Student: How does the starting design, a 71-residue minibinder, sit on its target, an IS1096 element passenger TnpR family protein from Micromonospora?

The target: MRPDPAGGGSLSIEVELVAGRGRSWWPRPGRVFAAGPTHTFAQLAEAVDRAFGRWDLDHLRMFVLPGGVEVSWSAWQDGPAFPGTHDGRRARLDLLTPGSCFAYVFDFGADWTHLCTIRRVSGTTCPPAVPALRGSWGDGPEQHGRDTADGTGHDAPAGLPPLLSSWRHLT

The starting design: SDPFAELSRRKNQLIVQISKAPKEEFDALIEEFEEEYEEFLEGLSDEERKFEIKNTENFMEKLEALIERRQ

Structure prediction before any mutation:
Amino acid sequence: MRPDPAGGGSLSIEVELVAGRGRSWWPRPGRVFAAGPTHTFAQLAEAVDRAFGRWDLDHLRMFVLPGGVEVSWSAWQDGPAFPGTHDGRRARLDLLTPGSCFAYVFDFGADWTHLCTIRRVSGTTCPPAVPALRGSWGDGPEQHGRDTADGTGHDAPAGLPPLLSSWRHLT
Amino acid sequence: SDPFAELSRRKNQLIVQISKAPKEEFDALIEEFEEEYEEFLEGLSDEERKFEIKNTENFMEKLEALIERRQ
Repeated sequence: MRPDPAGGGSLSIEVELVAGRGRSWWPRPGRVFAAGPTHTFAQLAEAVDRAFGRWDLDHLRMFVLPGGVEVSWSAWQDGPAFPGTHDGRRARLDLLTPGSCFAYVFDFGADWTHLCTIRRVSGTTCPPAVPALRGSWGDGPEQHGRDTADGTGHDAPAGLPPLLSSWRHLT
Repeated sequence: SDPFAELSRRKNQLIVQISKAPKEEFDALIEEFEEEYEEFLEGLSDEERKFEIKNTENFMEKLEALIERRQ
């Protein structure tokens, strides 16, 4: 196997739904993906949104990475959604720092906010062709539910680790 | 059609409009959204209205931040 300067052949990425539609979500529903360093952030986002059952997909999207690195795009324009950010349809996961976490925001109206954690990096495992779901727990909320449904969108218990409020720093 | 989905799409559209529009158009764009939003709220139950108001407070914070970045 030839050396890979990006540090490995595959990534295991855990994605937890943290907040959306004015609420913190507890317990956090989660999904785990296998991905590779040459996948784009848009490919990862597509896998995430599908795994959470989202059907209304024409929205703004953003990833916020360590060090203030920002990735954004939308269905309405070419290039990044905001000046000074990477275009998610071109930026690749090799921007990710192994052992780090980062944020994903889908739909700036609902503000579906996810904590993404790189759980494992393998230099010997071949990544899938596109980011692929490998694990799942917890039911995700209905994307635009009318919310007479009790039991979804509970506030998180006190004492939880602080969320990455990293997308709020992009202003 | 789903009215919450329509509202969410309009919020995202407003952010895109603000990101591209001249500064002198910001007040008119926001006023138009606020009129539509007030009509949307009138069509909701009390429970639905409380839920949506919380979500929209978060959205207005984002919109304010975008406007400041454009200043």

Tutor: Every structure and binding outcome here is predicted rather than measured. On the binder's first helix, Ser8, Arg9 and Asn12 make polar contacts with the target's loops, while Ile15 and Val16 cover a hydrophobic patch around target Leu60. The third helix meets target Arg21, Arg23, Asp111 and Arg146.

Student: Binder Phe4 rests against target Arg146, and binder Phe51 against target Arg21 and Arg23. Would Phe4Asn/Phe51His be worth keeping?

Tutor: Not especially; predicted binding barely changes, so the parent sequence, our best so far, stays. Asn4 hydrogen-bonds to the backbone of target His144, and His51 retains only target Arg23. Gains and losses across the interface may cancel.

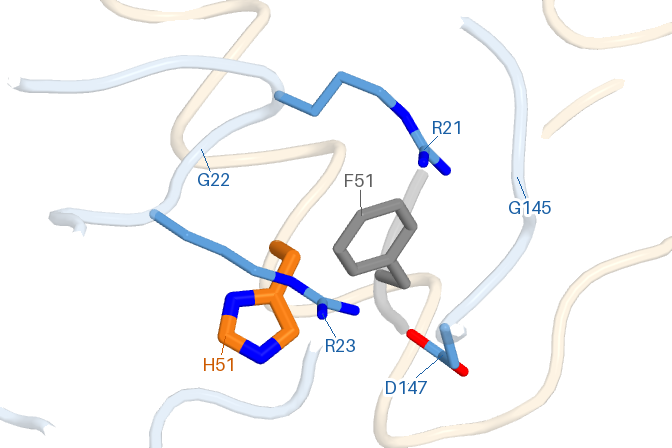
Phe51His, with the old side chain gray, the new one orange, and target residues including Arg21 and Arg23 blue. The close-ups each come from a single predicted structure, whose polar contacts are dashed; a bond that most other predictions lack is treated as absent in the text.

Student: Binder Ser8 hydrogen-bonds to target Asp107. What affinity change is expected for Ser8Leu?

Tutor: A decrease. Leucine touches target Gly109 and Ala110, but that probably cannot make up for removing the hydroxyl that partners the aspartate.

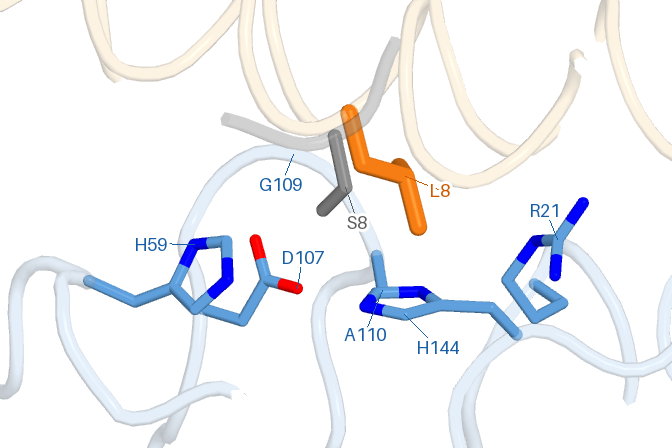
Ser8Leu beside target Asp107, Gly109 and Ala110.

Student: Binder Arg9 forms a salt bridge with target Asp56 and leans on His59. Predict how Arg9Lys/Phe51Val, which also replaces the ring against target Arg21 and Arg23, affects complex formation.

Tutor: It is predicted to be disfavoured. Both new side chains only graze the target, and the salt bridge disappears. Each replacement removes a broad, flat group, so either could be responsible.

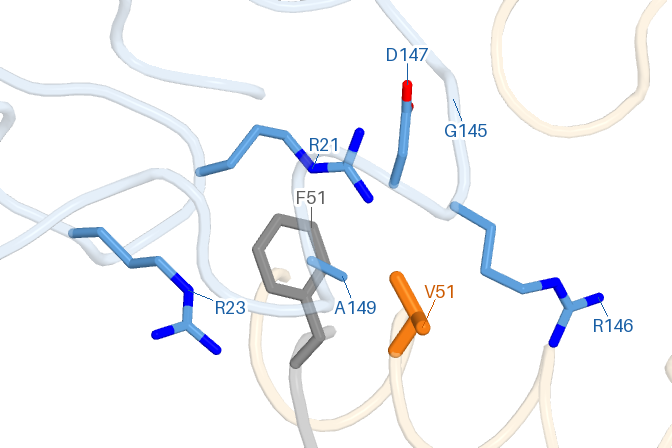
Phe51Val with target Arg21, Arg23 and Arg146.

Student: Binder Asn58 just brushes target Asp111, and binder Ala65 has no lasting contact. Is Asn58Tyr/Ala65Gln an improvement over the parent sequence?

Tutor: No, it's a predicted step backward. Neither new residue settles against the target, and binder Lys62 loses its salt bridge to target Asp111, which suggests an indirect cost.

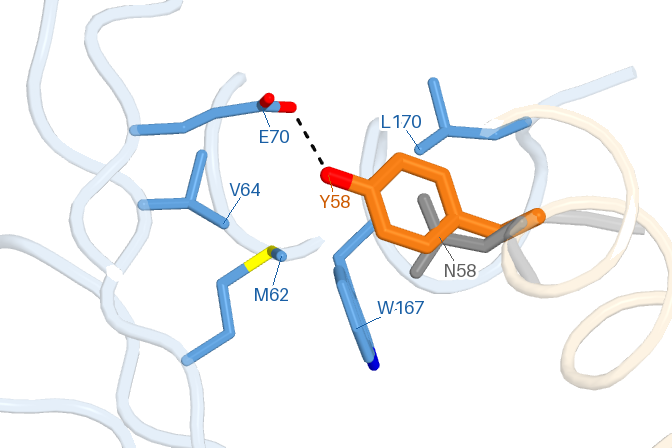
Asn58Tyr, with the old binder overlaid on the new pose, and target Glu70, Trp167 and Leu170.

Student: What consequence does Phe4Glu, replacing the ring against target Arg146, have for binding?

Tutor: Modelled binding becomes weaker. Glutamate forms a salt bridge with target Arg146 and touches Arg21, which binder Phe51 no longer reaches. An exposed charge pair may be worth less than the ring's packing.

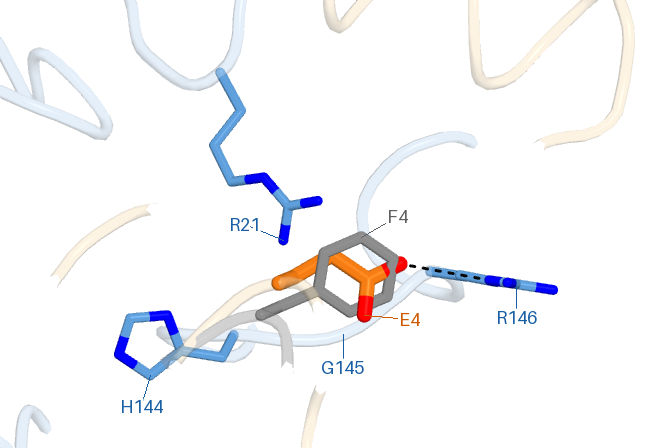
Phe4Glu among target Arg21, His144 and Arg146.

Student: Binder Asn55 lies against target Arg21. Tell me whether Asn55Lys gains or loses affinity.

Tutor: It loses predicted affinity. Lysine adds contact with target Gly22 and a salt bridge to Asp147, but binder Ile15 parts from target Phe108. Accommodating the longer side chain may disturb packing elsewhere.

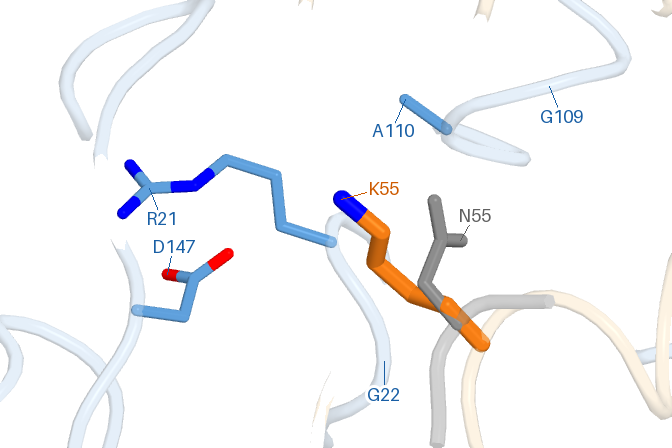
Asn55Lys near target Arg21, Gly22 and Asp147.

Student: Binder Ala5 touches target His144, and binder Ser8 bonds to target Asp107. If Ala5Thr/Ser8Arg were adopted, would it be worth keeping?

Tutor: No, computed binding declines. Thr5 hydrogen-bonds to target His144, while Arg8 pairs with target Asp147 but approaches the similarly charged Arg21. Repulsion and the lost Asp107 bond are plausible costs, though this trial doesn't separate the replacements.

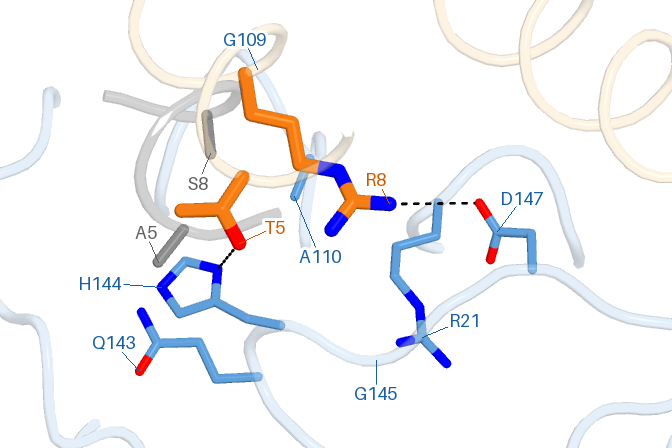
Ala5Thr/Ser8Arg with target Arg21, His144 and Asp147.

Student: What affinity change is expected for Arg9His, given the arginine's contacts with target Asp56 and His59?

Tutor: An increase, so this becomes the parent sequence. His9 nestles against target Asp56, Asp58 and His59, hydrogen-bonding to Asp56 and the Asp58 backbone. A compact polar ring seems to fit this loop better than a long, positive side chain.

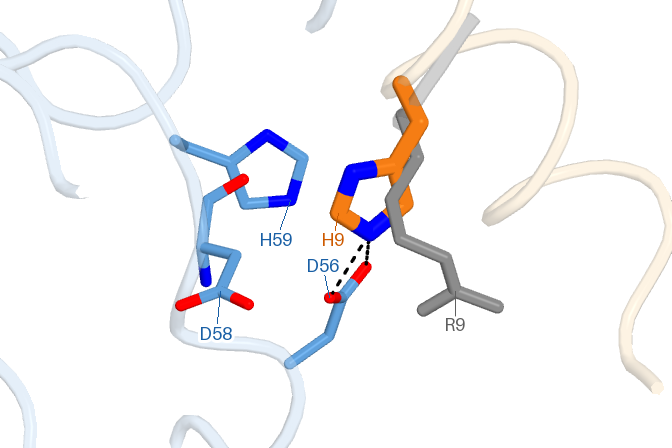
Arg9His beside target Asp56, Asp58 and His59.

Student: Binder Asn55 now bonds to the backbone of target Gly22 as well as touching Arg21. Predict the effect of Asn55Tyr on complex formation.

Tutor: It is predicted to be strongly disfavoured. Tyrosine touches both residues but loses the hydrogen bond, and binder Asn58 loses its bond to target Asp111. The ring is probably too bulky for this spot.

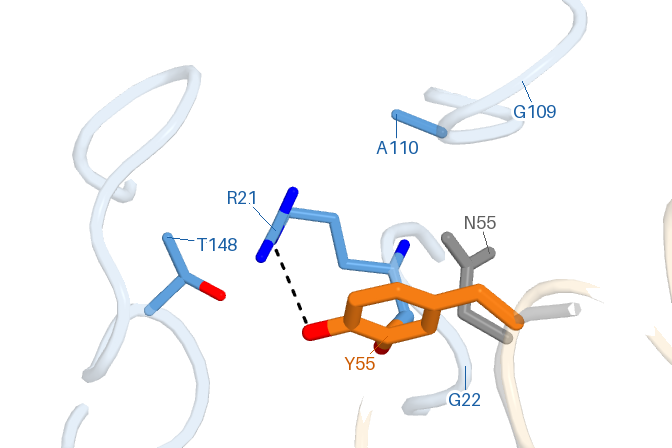
Asn55Tyr with target Arg21, Gly22 and Gly109.

Student: Is Asn55Leu, at that same contact with target Arg21 and Gly22, an improvement?

Tutor: No, it's a large step backward in predicted binding. Leucine keeps the Arg21 contact, but the same hydrogen bonds vanish. Since it is close to asparagine in size, the polar amide itself appears to matter.

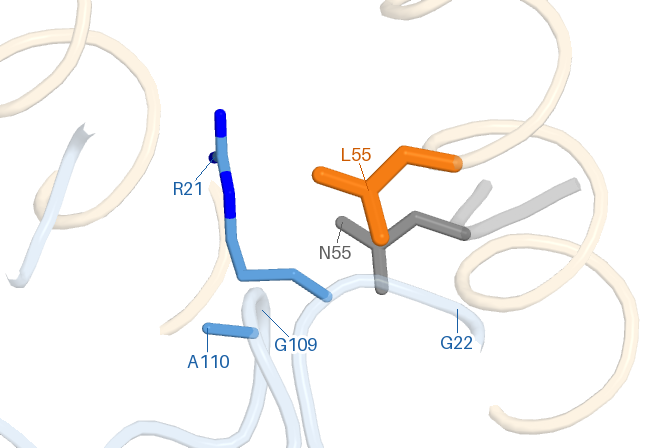
Asn55Leu near target Arg21, Gly22 and Ala110.

Student: Binder Glu61 has no consistent partner on the target. What does Glu61Arg do to binding?

Tutor: Predicted binding becomes stronger, and Arg61 joins His9 in the parent sequence. It has no consistent partner either. Elsewhere, binder Phe4 reaches target Arg21 while some other contacts lapse, so the contacts offer no clear explanation.

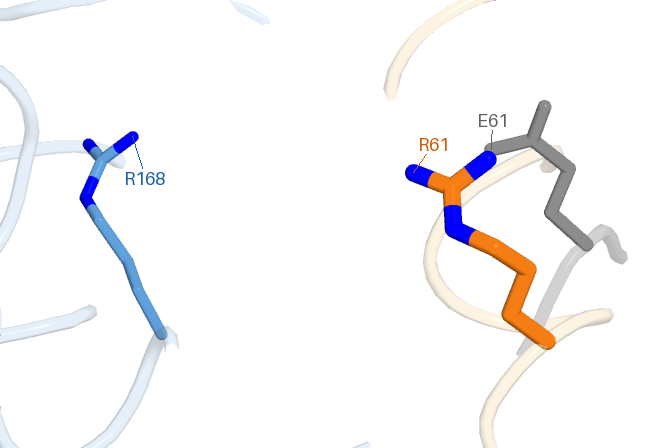
Glu61Arg with target Arg168.

Student: Binder Phe4 now lies against target Arg21 and Arg146. Does Phe4Leu gain or lose affinity?

Tutor: It is expected to lose affinity. Leucine touches both arginines too, so the partners alone don't explain it. Perhaps an aromatic face suits their flat, charged ends better.

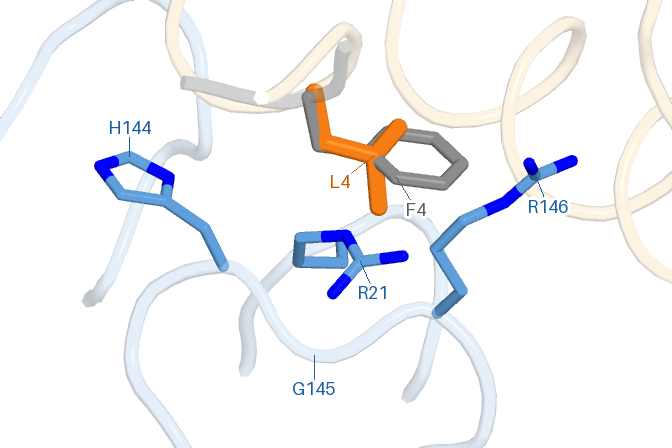
Phe4Leu beside target Arg21 and Arg146.

Student: Binder Asn12 bonds to the backbone of target Leu60 and touches Leu60 and Trp76, while binder Ala65 remains unengaged. Would Asn12Thr/Ala65Lys be worth adopting?

Tutor: Yes, modelled binding improves, and both enter the parent sequence. Thr12 retains only target Trp76, Lys65 finds no stable partner, and binder His9 gains a hydrogen bond to target His59. Threonine may give His9 room to settle, but neither replacement can be credited alone.

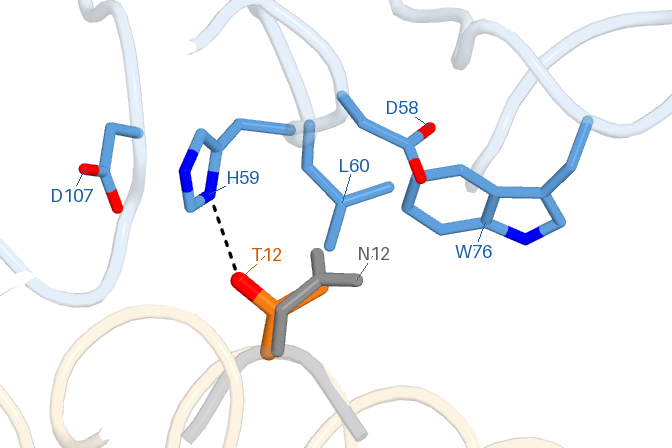
Asn12Thr among target His59, Leu60 and Trp76.

Student: Binder Phe51 rests on target Arg23. What is the expected affinity change for Phe51Glu?

Tutor: A decrease. Glutamate keeps that contact and adds a salt bridge, but pulling water away from its charge may cost more than the pairing returns.

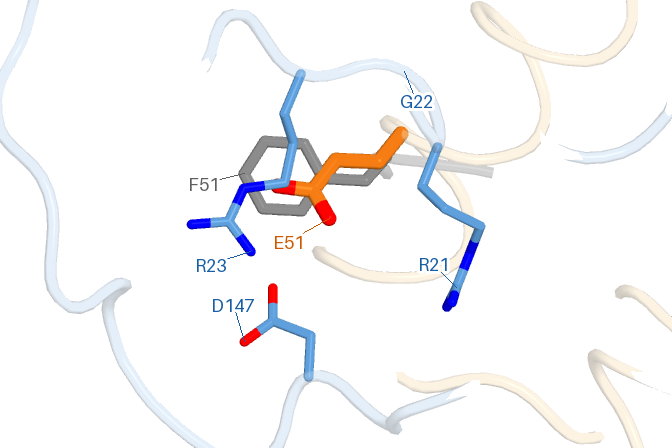
Phe51Glu near target Arg21 and Arg23.

Student: Binder Ala5 touches target His144, and binder Thr12 touches target Trp76. Predict the outcome of Ala5His/Thr12Trp.

Tutor: Complex formation is predicted to be disfavoured. His5 bonds to target Asp56, and Trp12 spreads over target Leu60, Ser74 and Trp76. However, binder His9 loses packing against target Asp56 and Asp58, as does binder Ile15 against target Leu60. Either larger residue may be crowding its neighbours.

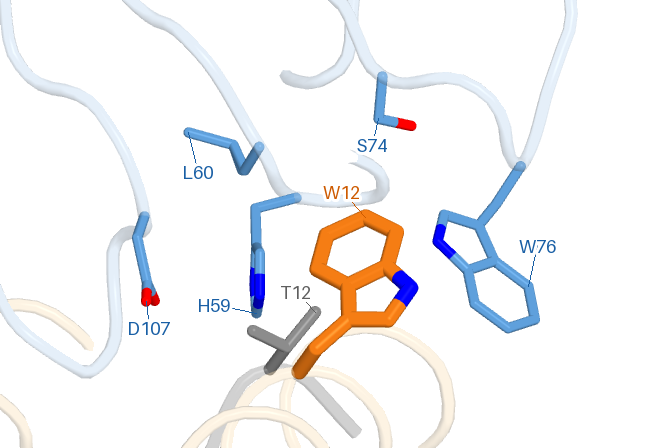
Thr12Trp with target Leu60, Ser74 and Trp76.

Student: Binder Ser8 still bonds to target Asp107. Is Ser8Arg alone an improvement over the parent sequence?

Tutor: No, predicted binding is far worse. Arginine loses that bond and merely skims target Gly109. The binder shifts, and its His9 no longer bonds to target Asp56. This site probably needs a small hydrogen-bond donor.

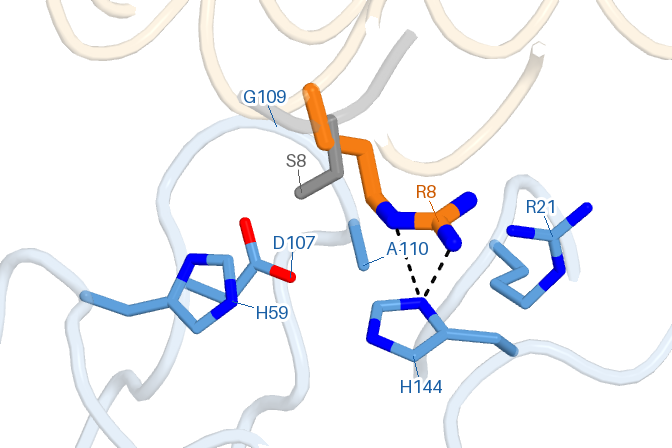
Ser8Arg beside target Arg21, Asp107 and Gly109.

Student: Which design is best overall?

Tutor: The one carrying Arg9His/Asn12Thr/Glu61Arg/Ala65Lys. It is predicted to bind far better than the start, with a confidently modelled interface.

Its sequence: SDPFAELSHRKTQLIVQISKAPKEEFDALIEEFEEEYEEFLEGLSDEERKFEIKNTENFMRKLEKLIERRQ

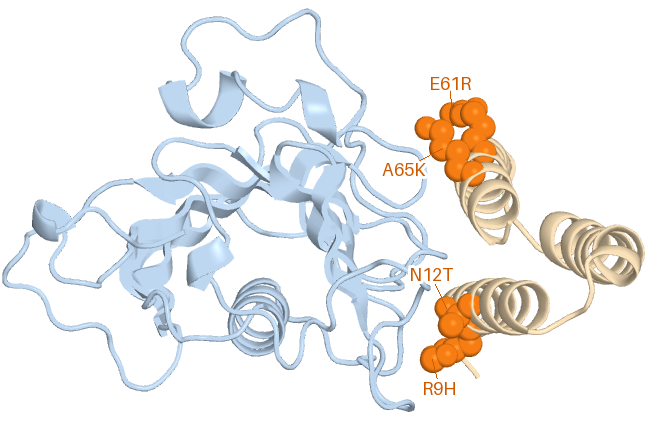
The whole final complex, with the target pale blue, the binder pale orange, and side chains that differ from the start as orange spheres.

Student: What does this target want from a binder?

Tutor: On the first helix, the predictions favour compact polar residues: Ser8 for target Asp107, His9 for target Asp56 and His59, and Thr12 beside target Trp76. Next to them, binder Ile15 and Val16 cover the hydrophobic patch of target Leu60, Trp76, Phe82 and Phe108, though no trial varies them.

Facing the target's arginines, they favour aromatic rings at binder positions 4 and 51, although the Asn4 and His51 pair does about as well. Position 55 prefers asparagine, whose small amide can bond to the target's backbone. Binder Glu47, Glu48, Lys62 and Arg69, also never varied, supply salt bridges to target Arg23, Arg146, Asp111 and Glu70, respectively. Binder Arg61 is favoured without steady contact, and Lys65 only in company with Thr12.

The predictions argue against bulk at position 8, long or hydrophobic residues at 55, enlarging 5 and 12 together, and trading either phenylalanine for glutamate. A new salt bridge is no guarantee of better predicted binding when it displaces good packing or a well-placed hydrogen bond.